User: The target is small ubiquitin-related modifier: MSEEKPKEGVKTENDHINLKVAGQDGSVVQFKIKRHTPLSKLMKAYCERQGLSMRQIRFRFDGQPISETDTPAQLEMEDEDTIDVFQQQTGGVRGGQLPLGCSP

The starting nanobody, numbered sequentially along its chain, is: QVQLQESGGGLVQAGESLRLSCAASGGTISDYDMGWFRQAPGKEREFVASIDHEIDFIYAMDFVKGRFTISRDNSKNTLYLQMNSLKPEDTAVYYCAAGRNVEDYREPESYDYWGQGTQVTVSS

Predicted starting complex, target first:
Amino acid sequence: MSEEKPKEGVKTENDHINLKVAGQDGSVVQFKIKRHTPLSKLMKAYCERQGLSMRQIRFRFDGQPISETDTPAQLEMEDEDTIDVFQQQTGGVRGGQLPLGCSP
Amino acid sequence: QVQLQESGGGLVQAGESLRLSCAASGGTISDYDMGWFRQAPGKEREFVASIDHEIDFIYAMDFVKGRFTISRDNSKNTLYLQMNSLKPEDTAVYYCAAGRNVEDYREPESYDYWGQGTQVTVSS
Repeated sequence: MSEEKPKEGVKTENDHINLKVAGQDGSVVQFKIKRHTPLSKLMKAYCERQGLSMRQIRFRFDGQPISETDTPAQLEMEDEDTIDVFQQQTGGVRGGQLPLGCSP
Repeated sequence: QVQLQESGGGLVQAGESLRLSCAASGGTISDYDMGWFRQAPGKEREFVASIDHEIDFIYAMDFVKGRFTISRDNSKNTLYLQMNSLKPEDTAVYYCAAGRNVEDYREPESYDYWGQGTQVTVSS
């Protein structure tokens, strides 16, 4: 009988998971994230990679909007889960560029 | 507390490759955001690439994408910068940096620990 069971329990607190971020165009970007890290870090990294601003897009998991302070643990995300990205409605408005859907 | 030591710099011809290493002691690199900066004579320190430790994500400047690859080996507590297709414009002192709560990965002031730098000189 070994004592590694308690140490294995401590090891489980270090879990992190792989998440996929899927765009409307069928693109997928994978991220690793620790389970207690705010998803805002992932969302900002996605925007950096794609050349987008947070105002132009929205992130959802299981159809629910993701808040900046949500973590994978809080949303009960599992390895290989997918976050969906939606661009805000881009209807034909007058003036310069189309309005962004998400406000700051 | 964490101490960083760069190595692997030197003089190379344009088009050649170098791999820089940054060995860390007094701390575990997987607990830090790690980055590479460079400084050419008469210029300010410039961001090259970094790894965010919480999301295992790499940030890199456009001018190095496709040529430079940042990576780390946690078992050796070492950060790497593989530099391919080197150009004379890449001539600089390259610095390794680490921070626990890096808010802006491009800003040198966001990093708490720095190595002494390693010179890379690329000749035509």

Every structure and effect discussed here is a computed prediction, not a measurement.

The first trial is D52->W in the binder. Is this variant worth pursuing for binding?

Advisor: No, it is predicted to bind far worse. In the starting design, D52 in CDR2 forms a salt bridge with target K41. The variant has no reliable pose, so the cause is uncertain, but tryptophan may be too bulky here. The starting design remains the incumbent.

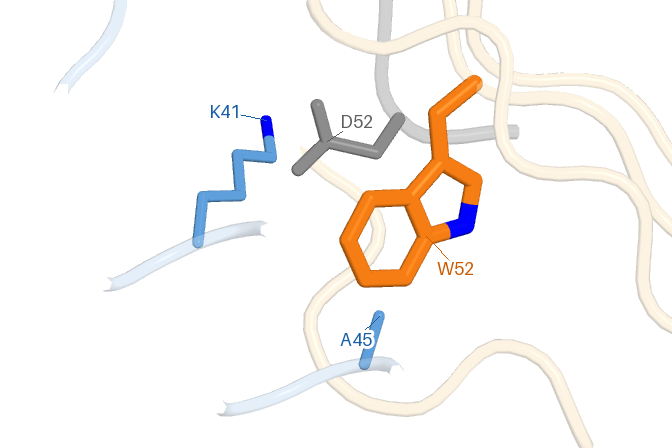
Binder D52->W is shown near target K41 and A45, with the old side chain gray, the new one orange and target residues blue. The close-ups each come from a single predicted structure, whose polar contacts are dashed; the text goes by what most predictions agree on, which may be fewer bonds.

User: Does the I55->P variant bind the target more tightly than the incumbent?

Advisor: No, predicted binding is much weaker. I55 in CDR2 rests against target I33 and K41, bridging a strand and a helix. The variant cannot be placed with confidence. Proline offers less hydrophobic reach and restricts the backbone, and either could spoil that fit.

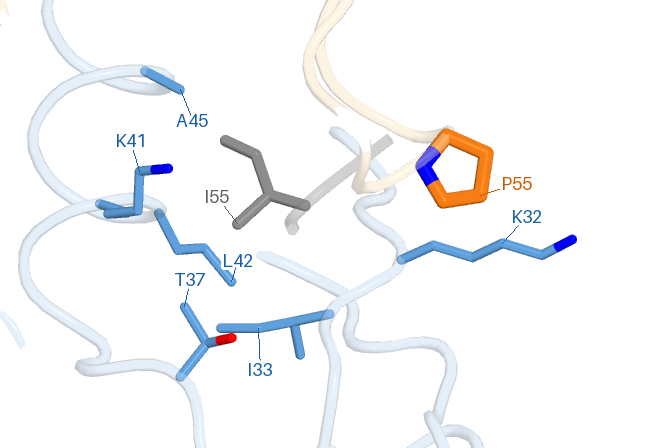
Binder I55->P is laid onto the earlier pose, near target I33, K41 and L42.

User: Should I prioritize D52->Y with E54->K when choosing which binders to make?

Advisor: No, deprioritize the pair; predicted binding falls sharply. Both original CDR2 residues form salt bridges with target K41, and E54 also touches target T37 and makes a backbone hydrogen bond with K34. No dependable pose emerges for the variant. The new lysine may repel target K41, though its effect cannot be separated from the tyrosine's.

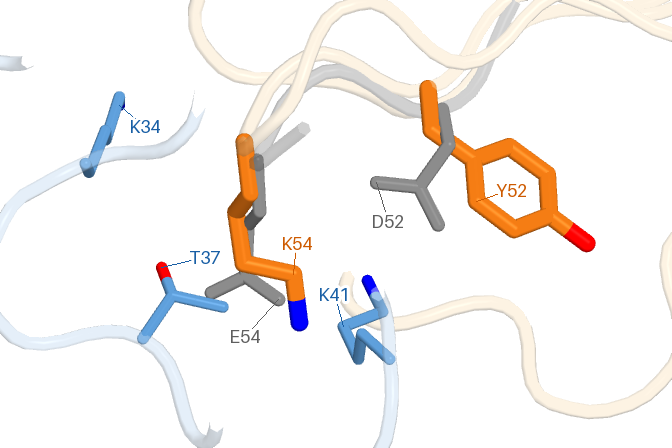
Binder D52->Y and E54->K are laid onto the earlier pose, near target K34, T37 and K41.

User: Tighter or looser binding after Y59->V?

Advisor: Much looser, by prediction. Y59 in CDR2 lies against A45 and E48 on the target helix. Valine's contacts are uncertain, but its short, branched side chain probably cannot cover the surface that the ring reaches.

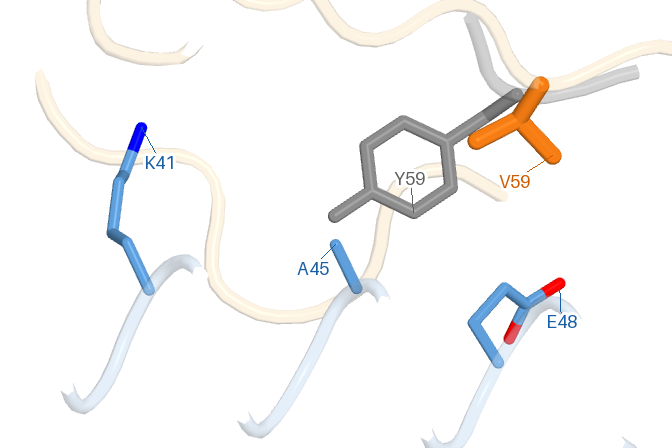
Binder Y59->V is shown with target K41, A45 and E48.

User: Sort F57->H into one of three bins: stronger binder, weaker binder, or no change.

Advisor: Weaker binder, as modelled. F57 in CDR2 nestles among target F31, A45 and R49, where strand meets helix. The variant lacks a trustworthy pose. Histidine is smaller and more polar, which may suit this partly hydrophobic patch less well.

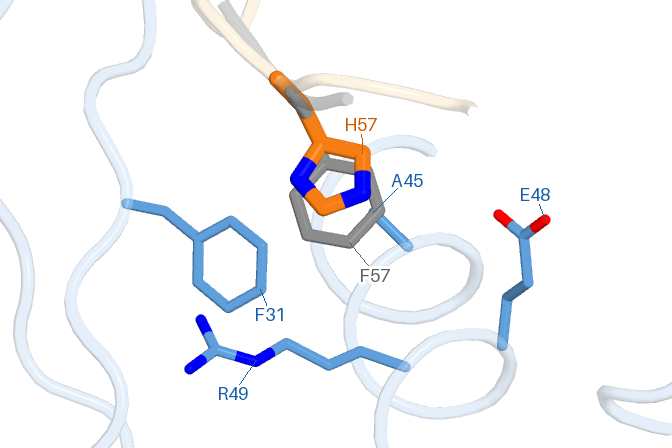
Binder F57->H is shown with target F31, A45, E48 and R49.

User: What does E54->L together with Y59->E do to affinity for the target?

Advisor: It greatly reduces predicted affinity, leaving no well-defined complex. Leucine cannot keep the salt bridge from binder E54 to target K41, while glutamate replaces the ring against target A45 and E48 with a charge that E48 could repel. Either substitution, or both, may be responsible.

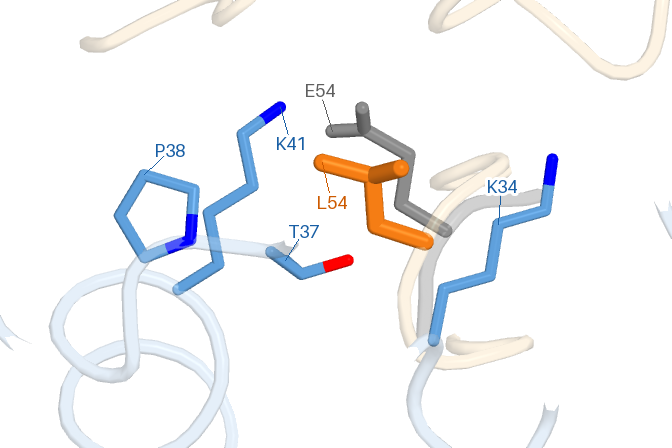
Binder E54->L is shown with target K34, T37, P38 and K41.

User: Is the variant with I58->T and R106->H worth pursuing for binding?

Advisor: No, it is expected to bind far worse. I58 in CDR2 only grazes target R49, and R106 in CDR3 only brushes target E48. The variant's placement is uncertain, and such light contacts do not explain so large a loss.

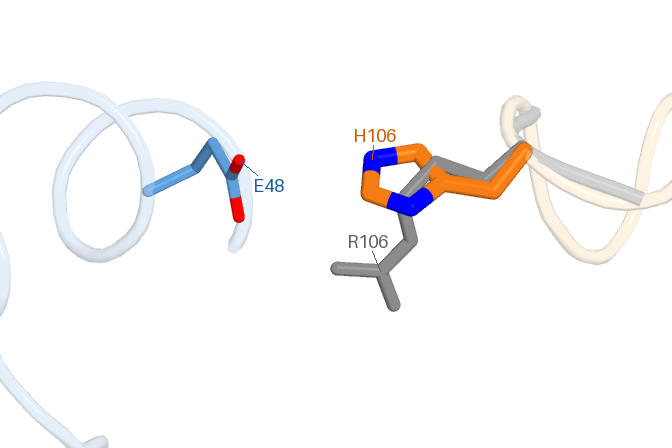
Binder R106->H is laid onto the earlier pose, beside target E48.

User: Does I58->D alone make the binder hold more tightly than the incumbent?

Advisor: No, computed binding is weaker. With only a glancing contact between binder I58 and target R49, and no reliable pose afterward, the interface offers little explanation. Isoleucine may help support the shape of CDR2.

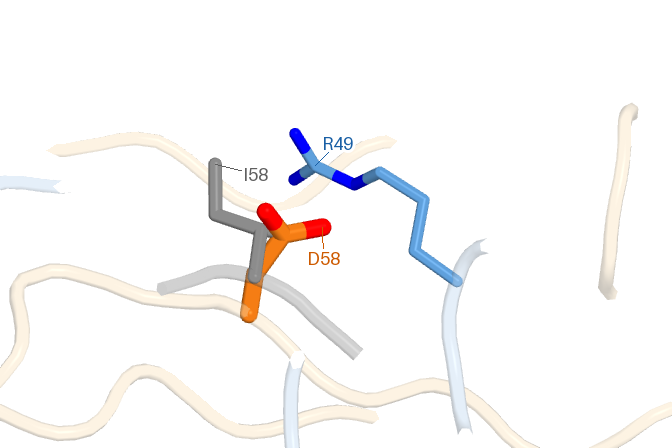
Binder I58->D is shown beside target R49.

User: Should I prioritize D52->P?

Advisor: Yes, prioritize it; predicted binding rises greatly, and this becomes the incumbent. Proline gives up the salt bridge to target K41 and makes no lasting target contact itself. Elsewhere, binder H53 gains a hydrogen bond to target K34, and binder I55 and D56 both settle against target F31. Binder I55 loses its contact with target K41, and binder Y105 its hydrogen bond to target E48. Proline plausibly works indirectly, holding CDR2 in a shape that fits the target strand.

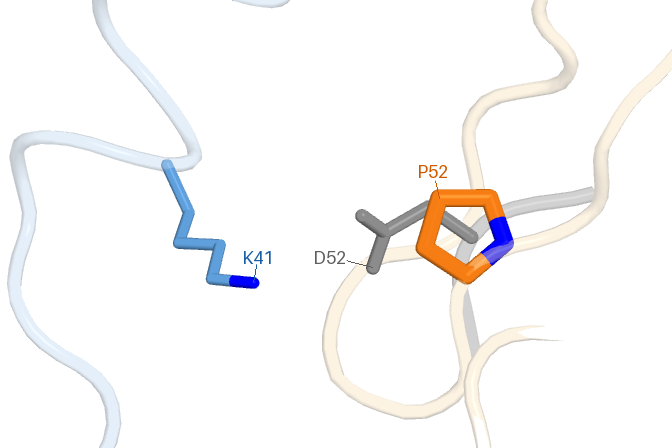
Binder D52->P is shown beside target K41.

User: With P52 carried forward, is binding tighter or looser after I55->F?

Advisor: Far looser, the prediction says. Binder I55 now sits among target F31, I33 and L42, a hydrophobic cluster. The phenylalanine variant finds no convincing pose, which suggests that this site selects for size and shape as well as hydrophobicity.

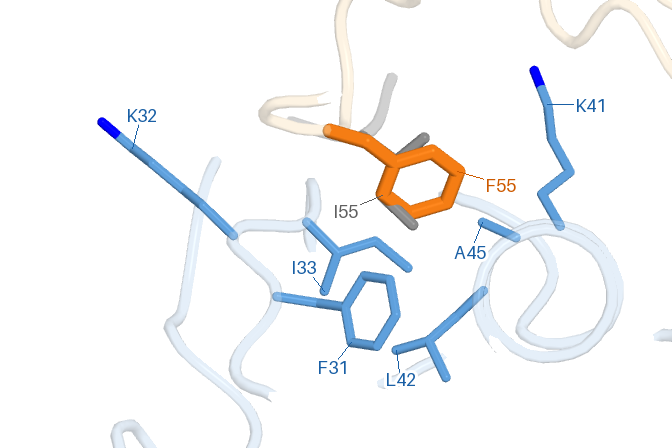
Binder I55->F is shown with target F31, I33, K41 and L42.

User: Which bin does F57->K belong in: stronger, weaker or unchanged?

Advisor: Weaker, by a large predicted margin. The incumbent's F57 contacts target F31, A45, E48 and R49. Lysine's placement is unresolved, but it removes the aromatic face and could bring a positive charge close to target R49.

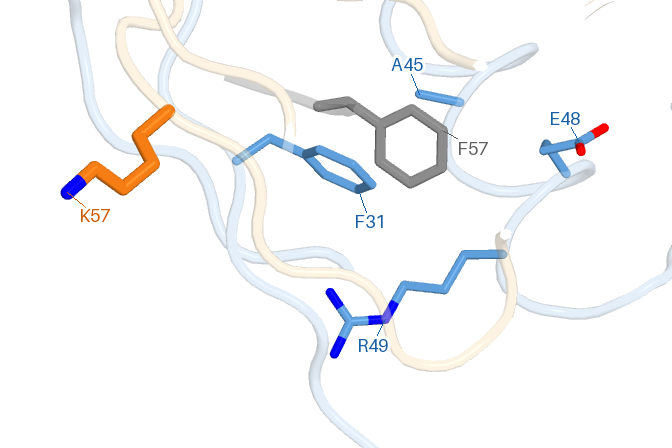
Binder F57->K is laid onto the earlier pose, near target F31, A45, E48 and R49.

User: What does Y59->D do to affinity?

Advisor: It sharply reduces computed affinity. Binder Y59 leans on target E48, and the variant has no dependable pose. Aspartate may be repelled by E48, but since neutral valine also fares badly, loss of the ring is the simpler shared explanation.

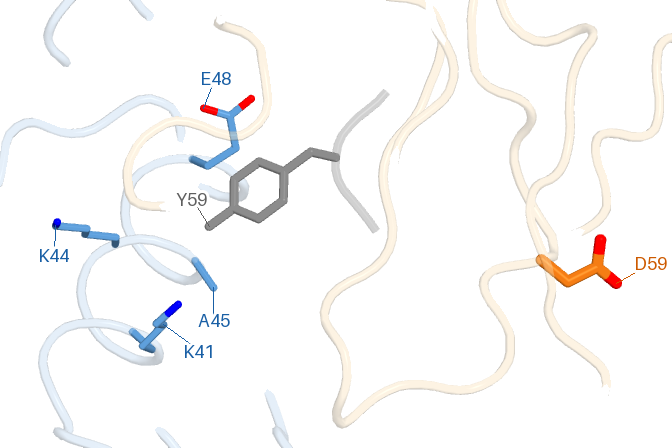
Binder Y59->D is laid onto the earlier pose, near target K44, A45 and E48.

User: Is the E54->R variant worth pursuing?

Advisor: No, it is modelled to bind far worse. Binder E54 lies against target K34 and T37, bonds to the K34 backbone and pairs with K41. Arginine's contacts cannot be read with confidence, but reversing the charge probably turns attraction into repulsion between these two lysines.

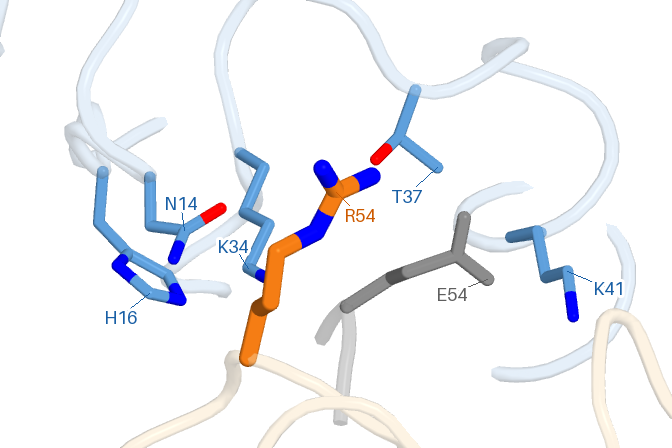
Binder E54->R is laid onto the earlier pose, near target H16, K34, T37 and K41.

User: Does the variant with E54->D and D56->L bind more tightly than the incumbent?

Advisor: No, predicted binding is much weaker, with no reliable pose. Binder position 54 keeps the charge that pairs with target K41, on a shorter side chain. D56 in CDR2 contacts target F31 and K32, and hydrogen bonds to the K32 backbone through both its backbone and its side chain. Leucine cannot make the side-chain bond, a plausible cost, although this trial isolates neither substitution.

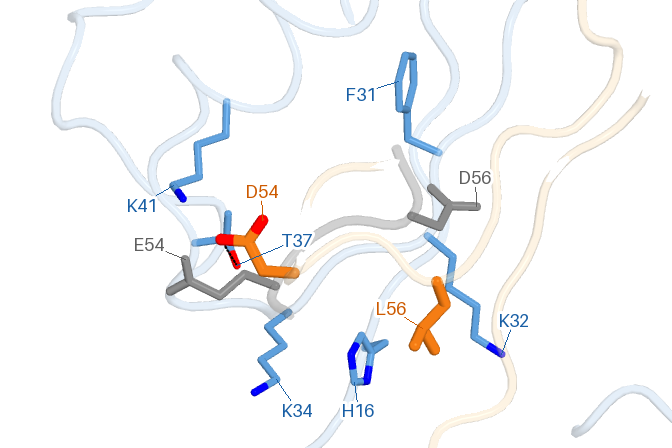
Binder E54->D and D56->L are shown with target F31, K32, K34 and K41.

User: Should I prioritize E54->D combined with F57->Y?

Advisor: Yes; predicted binding rises, and both substitutions join P52 in the incumbent. Binder D54 keeps the backbone bond with target K34 and the salt bridge with K41, while adding packing against K41 and a hydrogen bond to T37. Binder Y57 keeps the ring's contacts and adds a hydrogen bond to the backbone of target R49.

Either could supply the gain. The result also points to D56->L as the likelier problem in the previous trial.

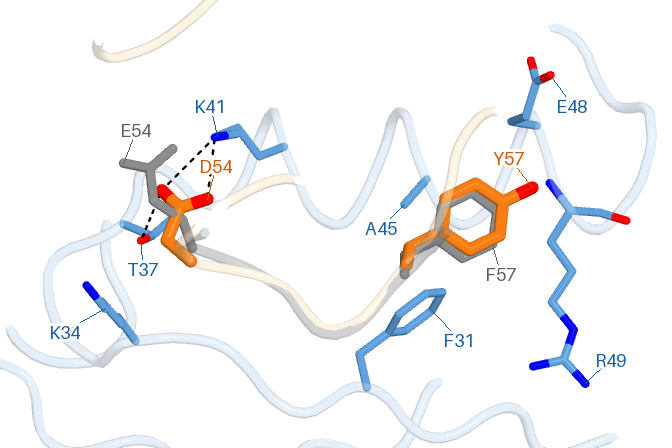
Binder E54->D and F57->Y are shown with target F31, K34, T37, K41 and R49.

User: Tighter or looser after P52->I?

Advisor: Looser, as predicted, so proline stays. Binder P52 only skims target K41, and isoleucine has no persistent target contact. The neighbors shift: binder H53 and D54 gain backbone hydrogen bonds to target H16, and I55 regains target K41. However, binder H53 loses its packing on target K34, and I55 and D56 both leave target F31. This supports the idea that proline positions the loop against F31.

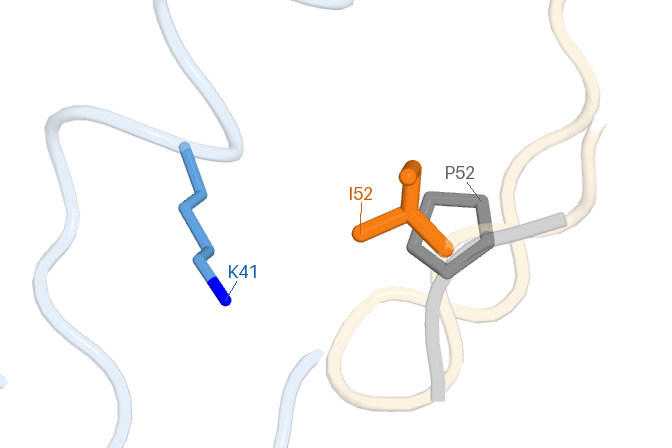
Binder P52->I is shown beside target K41.

User: Sort Y105->Q: stronger binder, weaker binder, or no change?

Advisor: Stronger binder in the prediction, and the new incumbent. In the previous incumbent, Y105 in CDR3 hydrogen bonds to target E48, whereas glutamine only grazes target K41. Meanwhile, binder I55 gains packing against target K41, and binder E103 gains a backbone hydrogen bond to target K44. The benefit seems indirect, perhaps because a smaller side chain lets the loops settle differently.

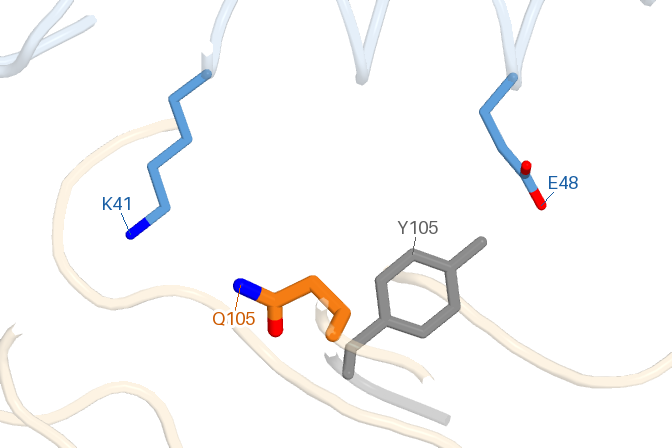
Binder Y105->Q is shown with target K41 and E48.

User: Which design is best overall?

Advisor: The design carrying D52->P, E54->D, F57->Y and Y105->Q is best. It is predicted to bind far better than the start, with a confidently modelled interface.

Its sequence is: QVQLQESGGGLVQAGESLRLSCAASGGTISDYDMGWFRQAPGKEREFVASIPHDIDYIYAMDFVKGRFTISRDNSKNTLYLQMNSLKPEDTAVYYCAAGRNVEDQREPESYDYWGQGTQVTVSS

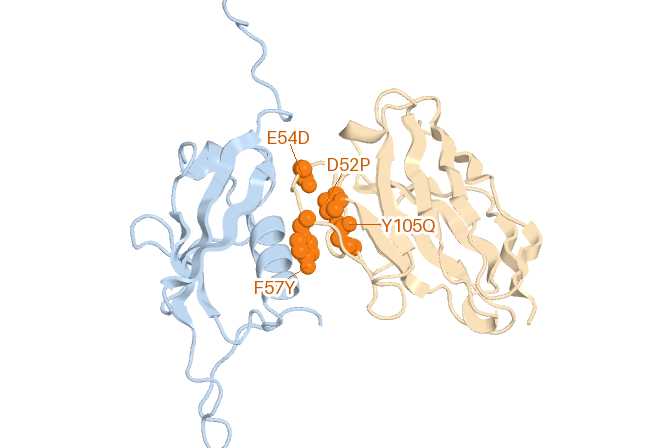
The whole final complex is shown with the target pale blue, the binder pale orange and the side chains that differ from the start as orange spheres.

User: What does this target want from a binder?

Advisor: The predictions favor a CDR2 that pairs with the target strand at K32 and K34 while covering the adjacent helix. On the binder, that means an acidic residue at 54 facing target K41, isoleucine at 55 among target F31, I33 and L42, and probably aspartate at 56 to bond with the K32 backbone. They also favor tyrosine or phenylalanine at 57, between target F31 and the helix, and tyrosine at 59 against target A45 and E48.

Around that core, proline at 52 and glutamine at 105 are favored despite making little contact themselves. The final model also has salt bridges from binder D33 in CDR1 to target K41 and from binder R106 to target E48, though no trial isolates either.

The predictions disfavor tryptophan at 52, a positive charge at 54, proline or phenylalanine at 55, histidine or lysine at 57, aspartate at 58, and short or acidic replacements for the ring at 59.